The target is a carboxypeptidase regulatory-like domain-containing protein from Planctomycetia.

Target sequence: MGGFLSASGVRWVAAAAVLAAASGCGASTADVTGTVSYQQRPVVYGTVSVIGPDQMTYYGVIQPDGTFTVAGVPVGPLKFGVYSPDPFFELPIPAAEKAKAEEARRASGIPIPPKPPKGQWFRLPPKYADPLTSGLTVDATARKAAVDLRLD

Starting minibinder sequence: GERPLTEEEKRRLRQAIIFQIYQAIDLAYQIGSKEKQKEVIIVFIDALDSIDSPDIQKKYRKARRLLQELRRLAQ

Predicted complex (target, then binder):
Amino acid sequence: MGGFLSASGVRWVAAAAVLAAASGCGASTADVTGTVSYQQRPVVYGTVSVIGPDQMTYYGVIQPDGTFTVAGVPVGPLKFGVYSPDPFFELPIPAAEKAKAEEARRASGIPIPPKPPKGQWFRLPPKYADPLTSGLTVDATARKAAVDLRLD
Amino acid sequence: GERPLTEEEKRRLRQAIIFQIYQAIDLAYQIGSKEKQKEVIIVFIDALDSIDSPDIQKKYRKARRLLQELRRLAQ
């Protein structure tokens, strides 16, 4: 019965399934997905920030099609910010400080949004960048939360 | 609030400081103030360098106040 030497593969598959099920039973978190628009115009560049009920901030990038995903946000009341800087303007940070900030960003895992086609970006009022003052709130009740952020 | 930050809290705070540096510089540029541009660098890099220091929460509050001021000036 040497044909069951692939049983080690069966055992790791079963162990992987058990580990996946166990990891899903911990804290209640949601992947928040959706779109961002301002006065019905799609926001196609930037970062969505989310403050969860744990008072921690989570980040996701806005794709060129206007969609975003913020992964692993605790279920409950959420506050959103939208920050969309000019993708074609390089901020004038002195080189030494820029290198430090960029290395820290890389180590922290904050995602960098992909640049949109030229002509599709527009500036948002700065008040929408602060999740505490933007007025953008949603109560996430499931492991997937679909949210359309309609800015005025 | 006097307790030291956990490692996860430090990680999230570091992310927040980094994200806010870019916002604050962007606003200081929109305002057109070279003074504010320099102040943002000093305040936020000091907070980032102090992540393991017992005074990090005080330094972060200072950085948050500066960012709030910049948002008011740029509106």

All structures here are predicted, and every effect on binding reflects a computed assessment of the interface rather than an experiment.

The first trial takes the starting design as the template and introduces Y29F in binder helix 1, a mutation predicted to be neutral. The tyrosine rests against target F89, whereas the phenylalanine, which lacks the hydroxyl, meets L91 and P92 in the same loop. Binder Y22 also loses its backbone hydrogen bond to target Y83. These changes appear to balance, and the template stays as it is.

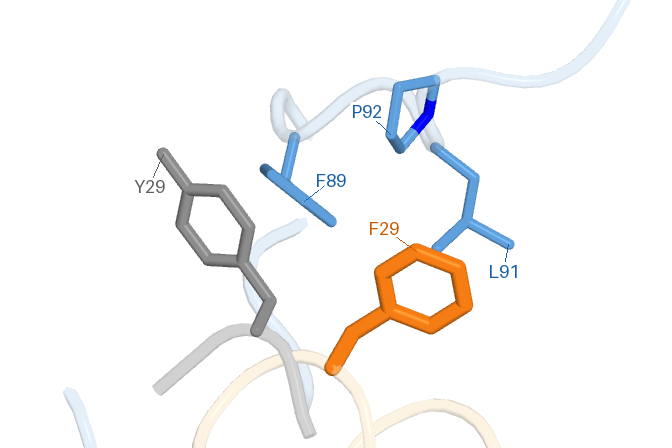
Y29F beside target F89, L91 and P92, with the old side chain in gray, the new one in orange and target residues in blue. The close-ups each come from a single predicted structure, whose polar contacts are dashed; the description keeps to bonds found in a majority of the models.

R71K, in binder helix 3, ranks worse than the template. The arginine lies against target D130 and forms a salt bridge with it. Lysine keeps the positive charge, but the variant cannot be placed on the target with confidence, so its contacts offer no reliable explanation. R71 is retained.

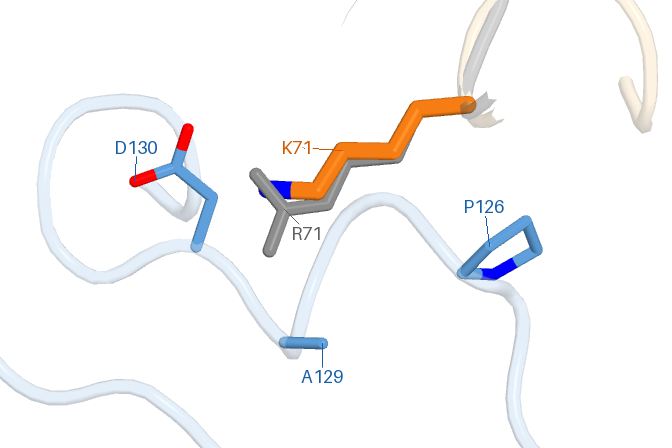
R71K, with the variant laid onto the template's pose, near target P126, A129 and D130.

Y22D, in helix 1, leaves the ranking about the same. The backbone hydrogen bond to target Y83 survives, and the aspartate adds contact with that residue and a salt bridge to target R105. The pose also shifts: binder I18 and F19 reach target S108 and I110, respectively, while binder D26 loses its hydrogen bond to Y83 and binder I41 leaves target P94. The losses may offset the new charge pair, and the mutation is not kept.

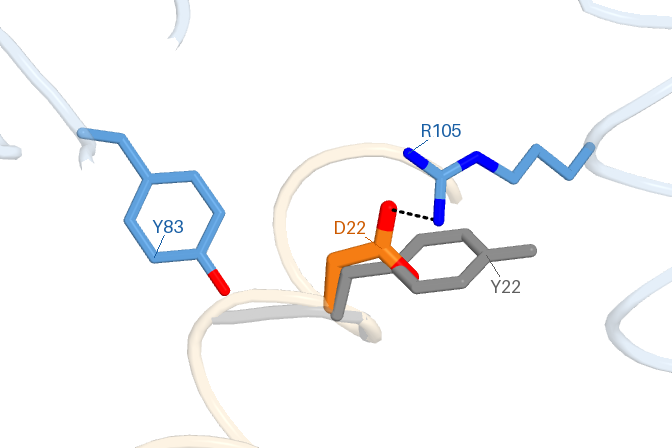
Y22D, with the old binder laid onto the new pose, beside target Y83 and R105.

The helix 1 mutation Q15F is computed to be neutral. Glutamine touches target S108 and I110 and hydrogen bonds to the S108 backbone. Phenylalanine cannot make that bond, but it keeps both neighbors and extends to target Y59. Added packing seems to stand in for the polar interaction, and the template keeps Q15.

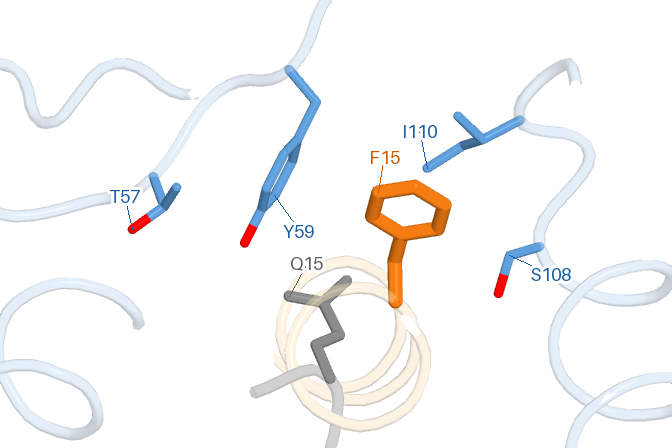
Q15F among target T57, Y59, S108 and I110.

F19M, also in helix 1, is predicted to be strongly beneficial. Phenylalanine sits against the target strand residues T47, Y59 and Y83. Methionine retains T47 and Y59 but trades Y83 for the loop residue I110, while binder Q30 loses touch with target R123. The contacts alone do not explain so large a gain, though a flexible, unbranched side chain may fit between strands and loop more comfortably than a rigid ring. This variant becomes the template.

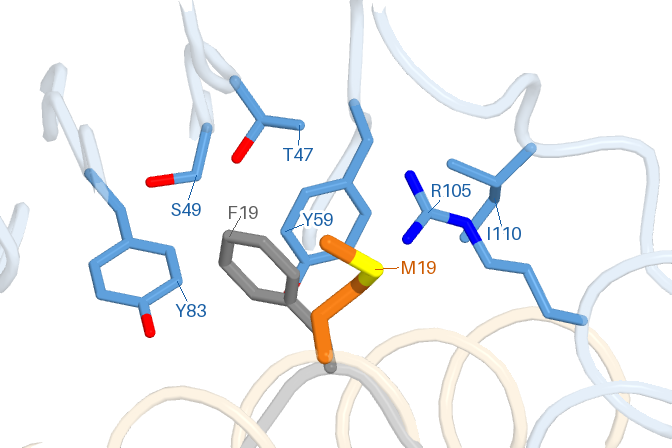
F19M surrounded by target T47, S49, Y59, Y83, R105 and I110.

At the same position, M19N ranks far worse. Of methionine's target partners, T47, Y59 and I110, asparagine reaches only Y59, and binder E9 separates from target M56. A short, polar amide probably underfills the site and is costly to remove from water. Taken with the phenylalanine result, this suggests a need for both nonpolar length and flexibility. M19 stays.

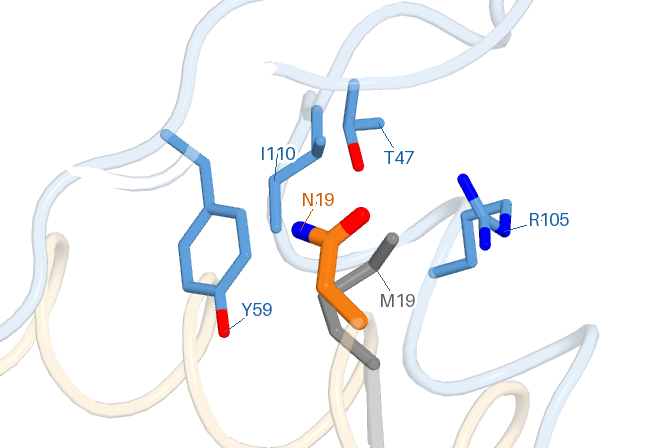
M19N with target T47, Y59, R105 and I110.

I25L, farther along helix 1, is predicted to make little difference. Isoleucine contacts target L91 and I93, whereas its isomer leucine meets only I93. Meanwhile, target L91 gains binder Y29 as a neighbor and loses binder D26. Moving the side chain's branch point apparently just redistributes the packing along this loop, and the template is unchanged.

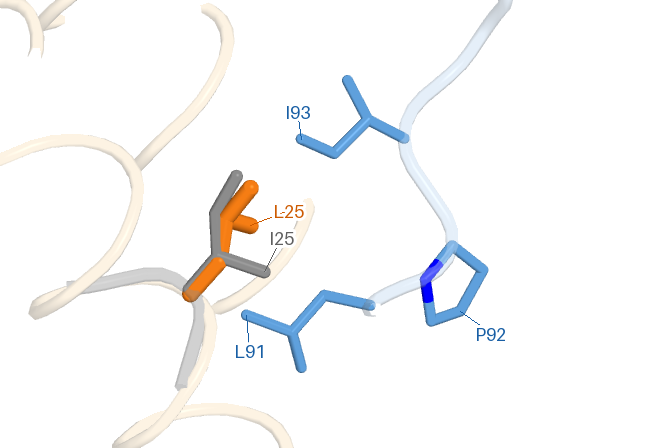
I25L against target L91, P92 and I93.

R71K, now tested on the template carrying M19, is computed to be unfavorable. Lysine preserves the salt bridge to target D130 but not arginine's packing against it. Elsewhere, binder I41 gains target I93 and binder D26 loses target L91. Charge alone thus seems insufficient at position 71, where the broader end of arginine may cover the surface better. The mutation is set aside.

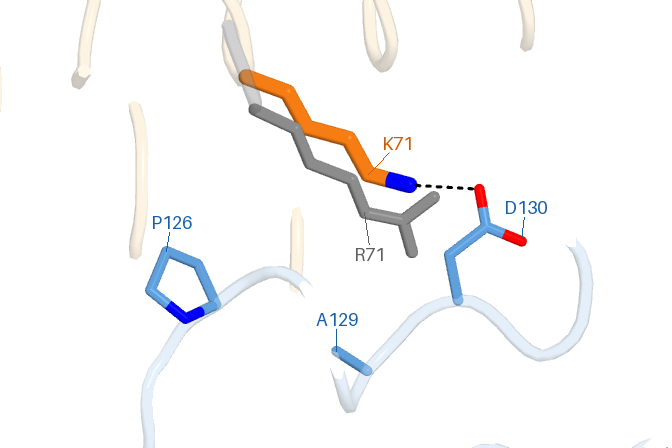
R71K near target P126, A129 and D130.

With I25T in helix 1, the design ranks about level with the template. The smaller, more polar threonine keeps target L91, gives up I93 and picks up F89 and P92. As with leucine, a different set of loop contacts appears to serve about equally well, so I25 remains.

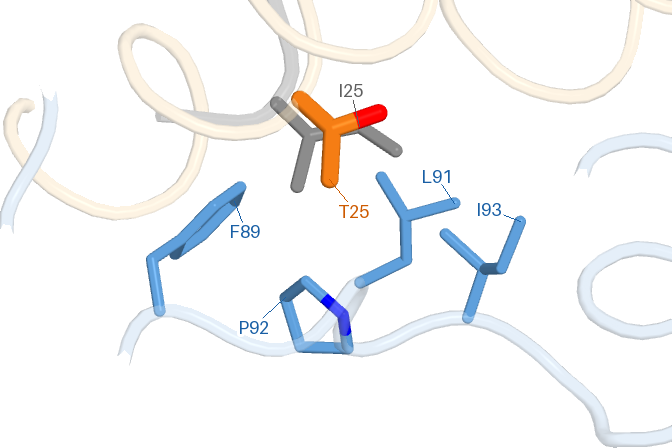
I25T alongside target F89, L91, P92 and I93.

I25Y is predicted to be beneficial. Tyrosine keeps isoleucine's contacts with target L91 and I93, adds P92 and P94, and hydrogen bonds to the P92 backbone. Binder Y29 also gains contact with target L91. Aromatic rings often sit well against prolines, and this one plausibly helps by spanning more of the loop from L91 to P94 than isoleucine, leucine or threonine does. Y25 joins M19 in the template.

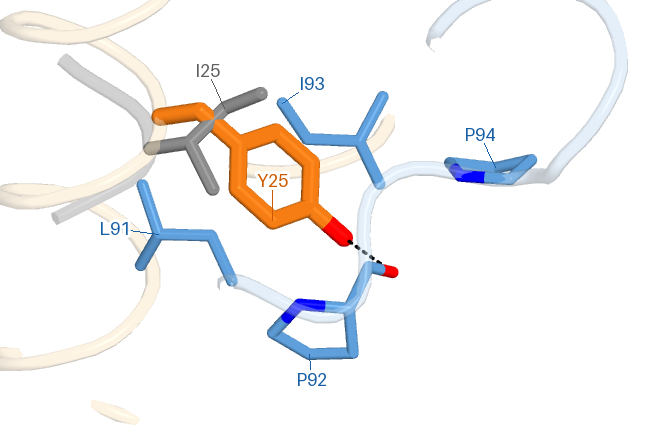
I25Y alongside target L91, P92, I93 and P94.

In helix 3, R71I ranks better than the template. The salt bridge to target D130 disappears, but isoleucine still touches D130 and also nestles against P126, K127 and T133. Other contacts form too: binder A74 meets target P126, binder I18 meets target I110, and binder Q23 hydrogen bonds to the target A129 backbone. Close packing seems to matter more here than charge, which also fits lysine's poorer ranking despite its salt bridge. I71 is carried forward.

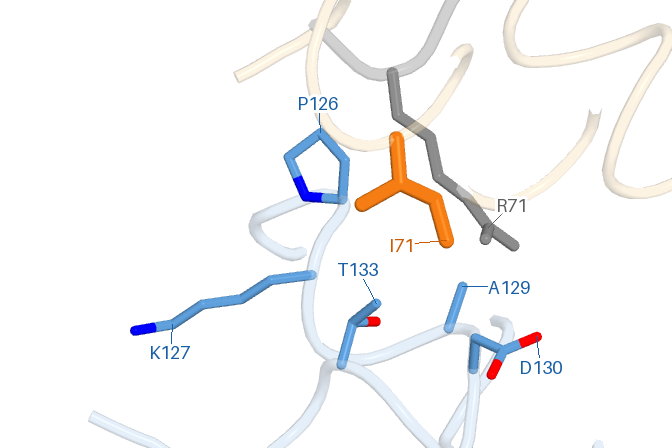
R71I among target P126, K127, A129, D130 and T133.

The computed effect of I18L, in helix 1, is neutral. Isoleucine touches target A104, R105 and I110, while leucine leans toward A101 and A104 on the target helix. Binder I41 also loses target P94. The site appears to tolerate either aliphatic shape, and the template keeps I18.

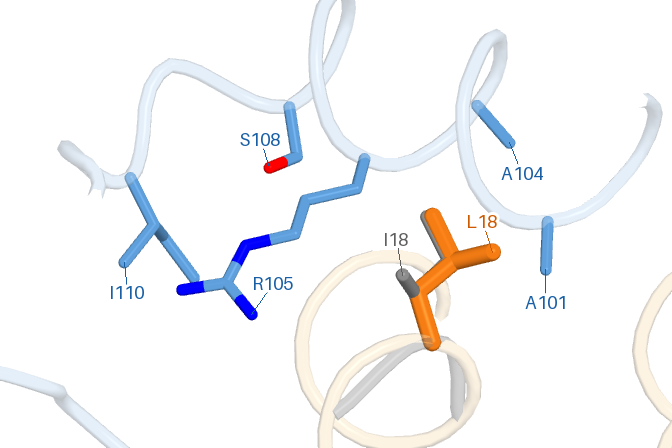
I18L with target A101, A104, R105, S108 and I110.

T6W, in the loop before binder helix 1, ranks about the same as the template. Neither threonine nor tryptophan makes a lasting contact with the target. A large aromatic surface presumably adds little without a partner to bury it against, and it is not adopted.

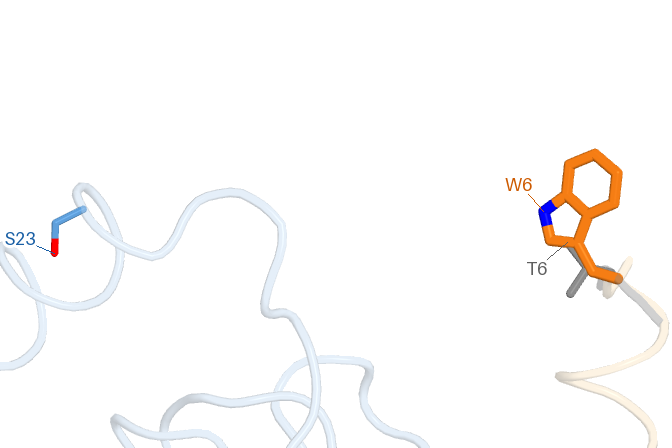
T6W shown with target S23.

L27G, in helix 1, is predicted to be deleterious. Leucine rests on target P126, and glycine has no side chain with which to replace it. Binder I71 also loses target P126 and K127, suggesting that L27 supports the neighboring contacts of helix 3. Glycine's low helix propensity may add to the cost. L27 is retained.

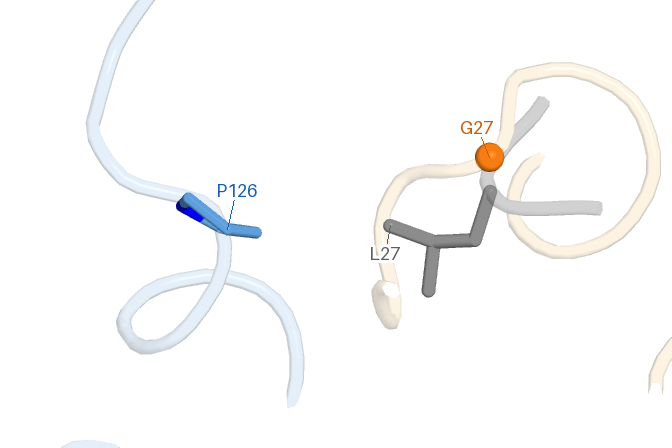
L27G next to target P126.

The conservative helix 1 mutation R11K is computed to be neutral. Both side chains are long and positively charged, and neither engages the target consistently, so the interface has little reason to respond. The template keeps R11.

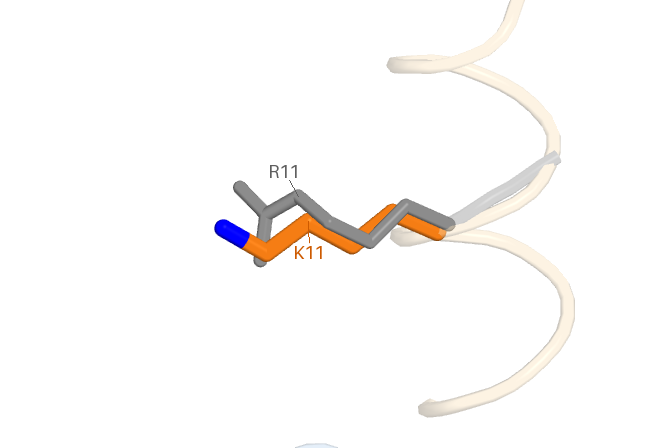
R11K, with no target residue close enough to be drawn.

In helix 2, I41Y brings no clear change in rank. Isoleucine contacts target P94 and E97, but tyrosine keeps only E97. Binder Y22 leaves target I93 for R105 and a hydrogen bond to the A101 backbone, binder I18 exchanges target I110 for S108, and binder Y25 loses its hydrogen bond to target P92. These scattered gains and losses seem to cancel, and I41 stays.

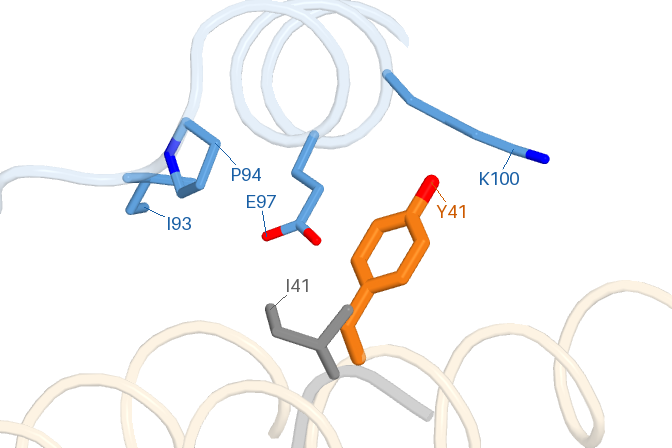
I41Y near target I93, P94, E97 and K100.

Q23R, in helix 1, is predicted to be neutral. Like glutamine, arginine touches target Y83 and hydrogen bonds to the A129 backbone, and its longer reach adds a hydrogen bond to target T47. However, binder I18 loses target I110 and binder L27 loses target P126. The extra bond may be paid for in lost packing, so the template keeps Q23.

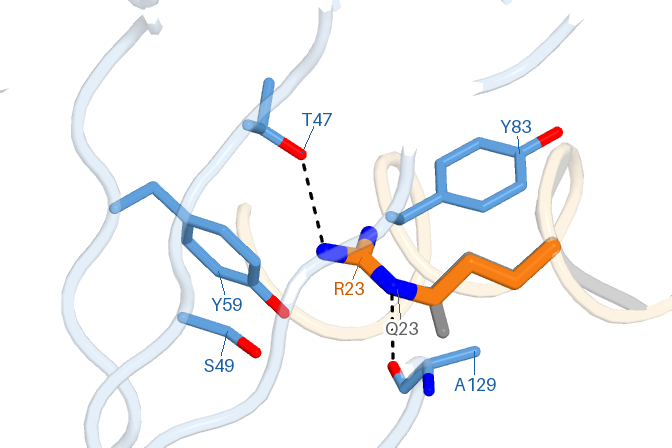
Q23R among target T47, S49, Y59, Y83 and A129.

I45F, in helix 2, ranks on a par with the template. Isoleucine lies against target K100, and the larger phenylalanine reaches E97 as well. Both are charged residues on a target helix, which may offer a ring little additional nonpolar burial. The mutation is not carried forward.

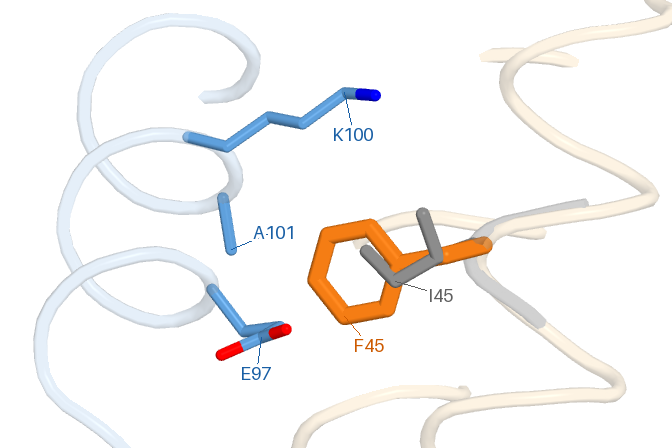
I45F beside target E97, K100 and A101.

R3Y, in the binder's N-terminal loop, is computed to be neither favorable nor unfavorable. Neither residue holds a stable contact with the target. Binder I18 loses touch with target I110, without an evident effect on the ranking, and the template is unchanged.

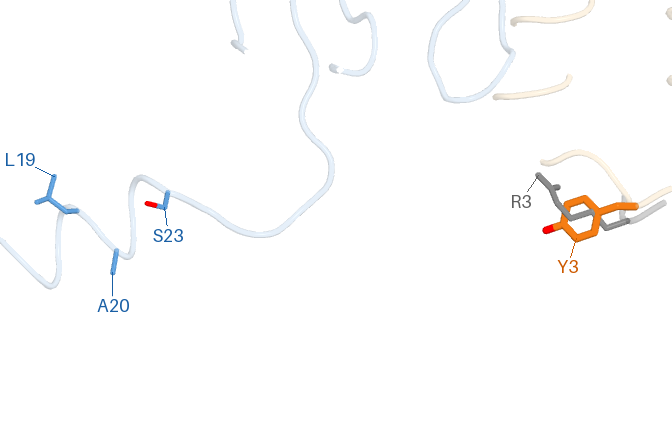
R3Y shown with target L19, A20 and S23.

The best design in the series carries F19M, I25Y and R71I. It ranks far better than the starting design, and its interface is predicted with confidence.

Final sequence: GERPLTEEEKRRLRQAIIMQIYQAYDLAYQIGSKEKQKEVIIVFIDALDSIDSPDIQKKYRKARRLLQELIRLAQ

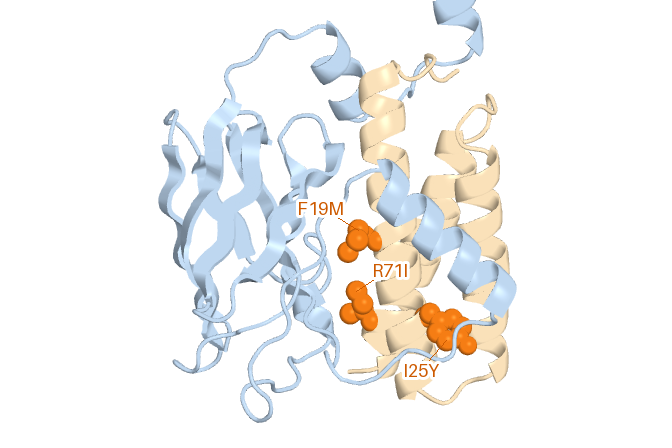
The whole final complex, with the target in pale blue, the binder in pale orange and the side chains changed by F19M, I25Y and R71I as orange spheres.

Against this target, the predictions favor a binder whose helix 1 carries most of the interface, supported by helices 2 and 3. Binder position 19 shows the largest effects and is best served by a long, flexible, nonpolar side chain among target T47, Y59 and I110. At binder position 25, they favor a tyrosine that lies along target P92, I93 and P94 and can bond to the loop's backbone. Around target P126, they favor aliphatic packing, with leucine at binder position 27 and isoleucine at 71.

Polar contacts surround these sites in the final model. Binder Q15 and Q23 hydrogen bond to the target backbone, although the replacements tried at each are neutral. Binder D26 bonds to target Y83, and binder D49 and R64 form salt bridges with target K100 and D130, respectively, but no trial tests their contributions directly. The substitutions tried at binder positions 18, 22, 29, 41 and 45 alter contacts without a predicted benefit, and those at 3, 6 and 11, away from the interface, are also neutral.

The predictions argue against a rigid ring or a short amide at binder position 19, glycine at 27 and lysine at 71. They also caution against valuing a salt bridge or hydrogen bond in isolation, since adding one brings no computed gain in the variants that give up other contacts along the way.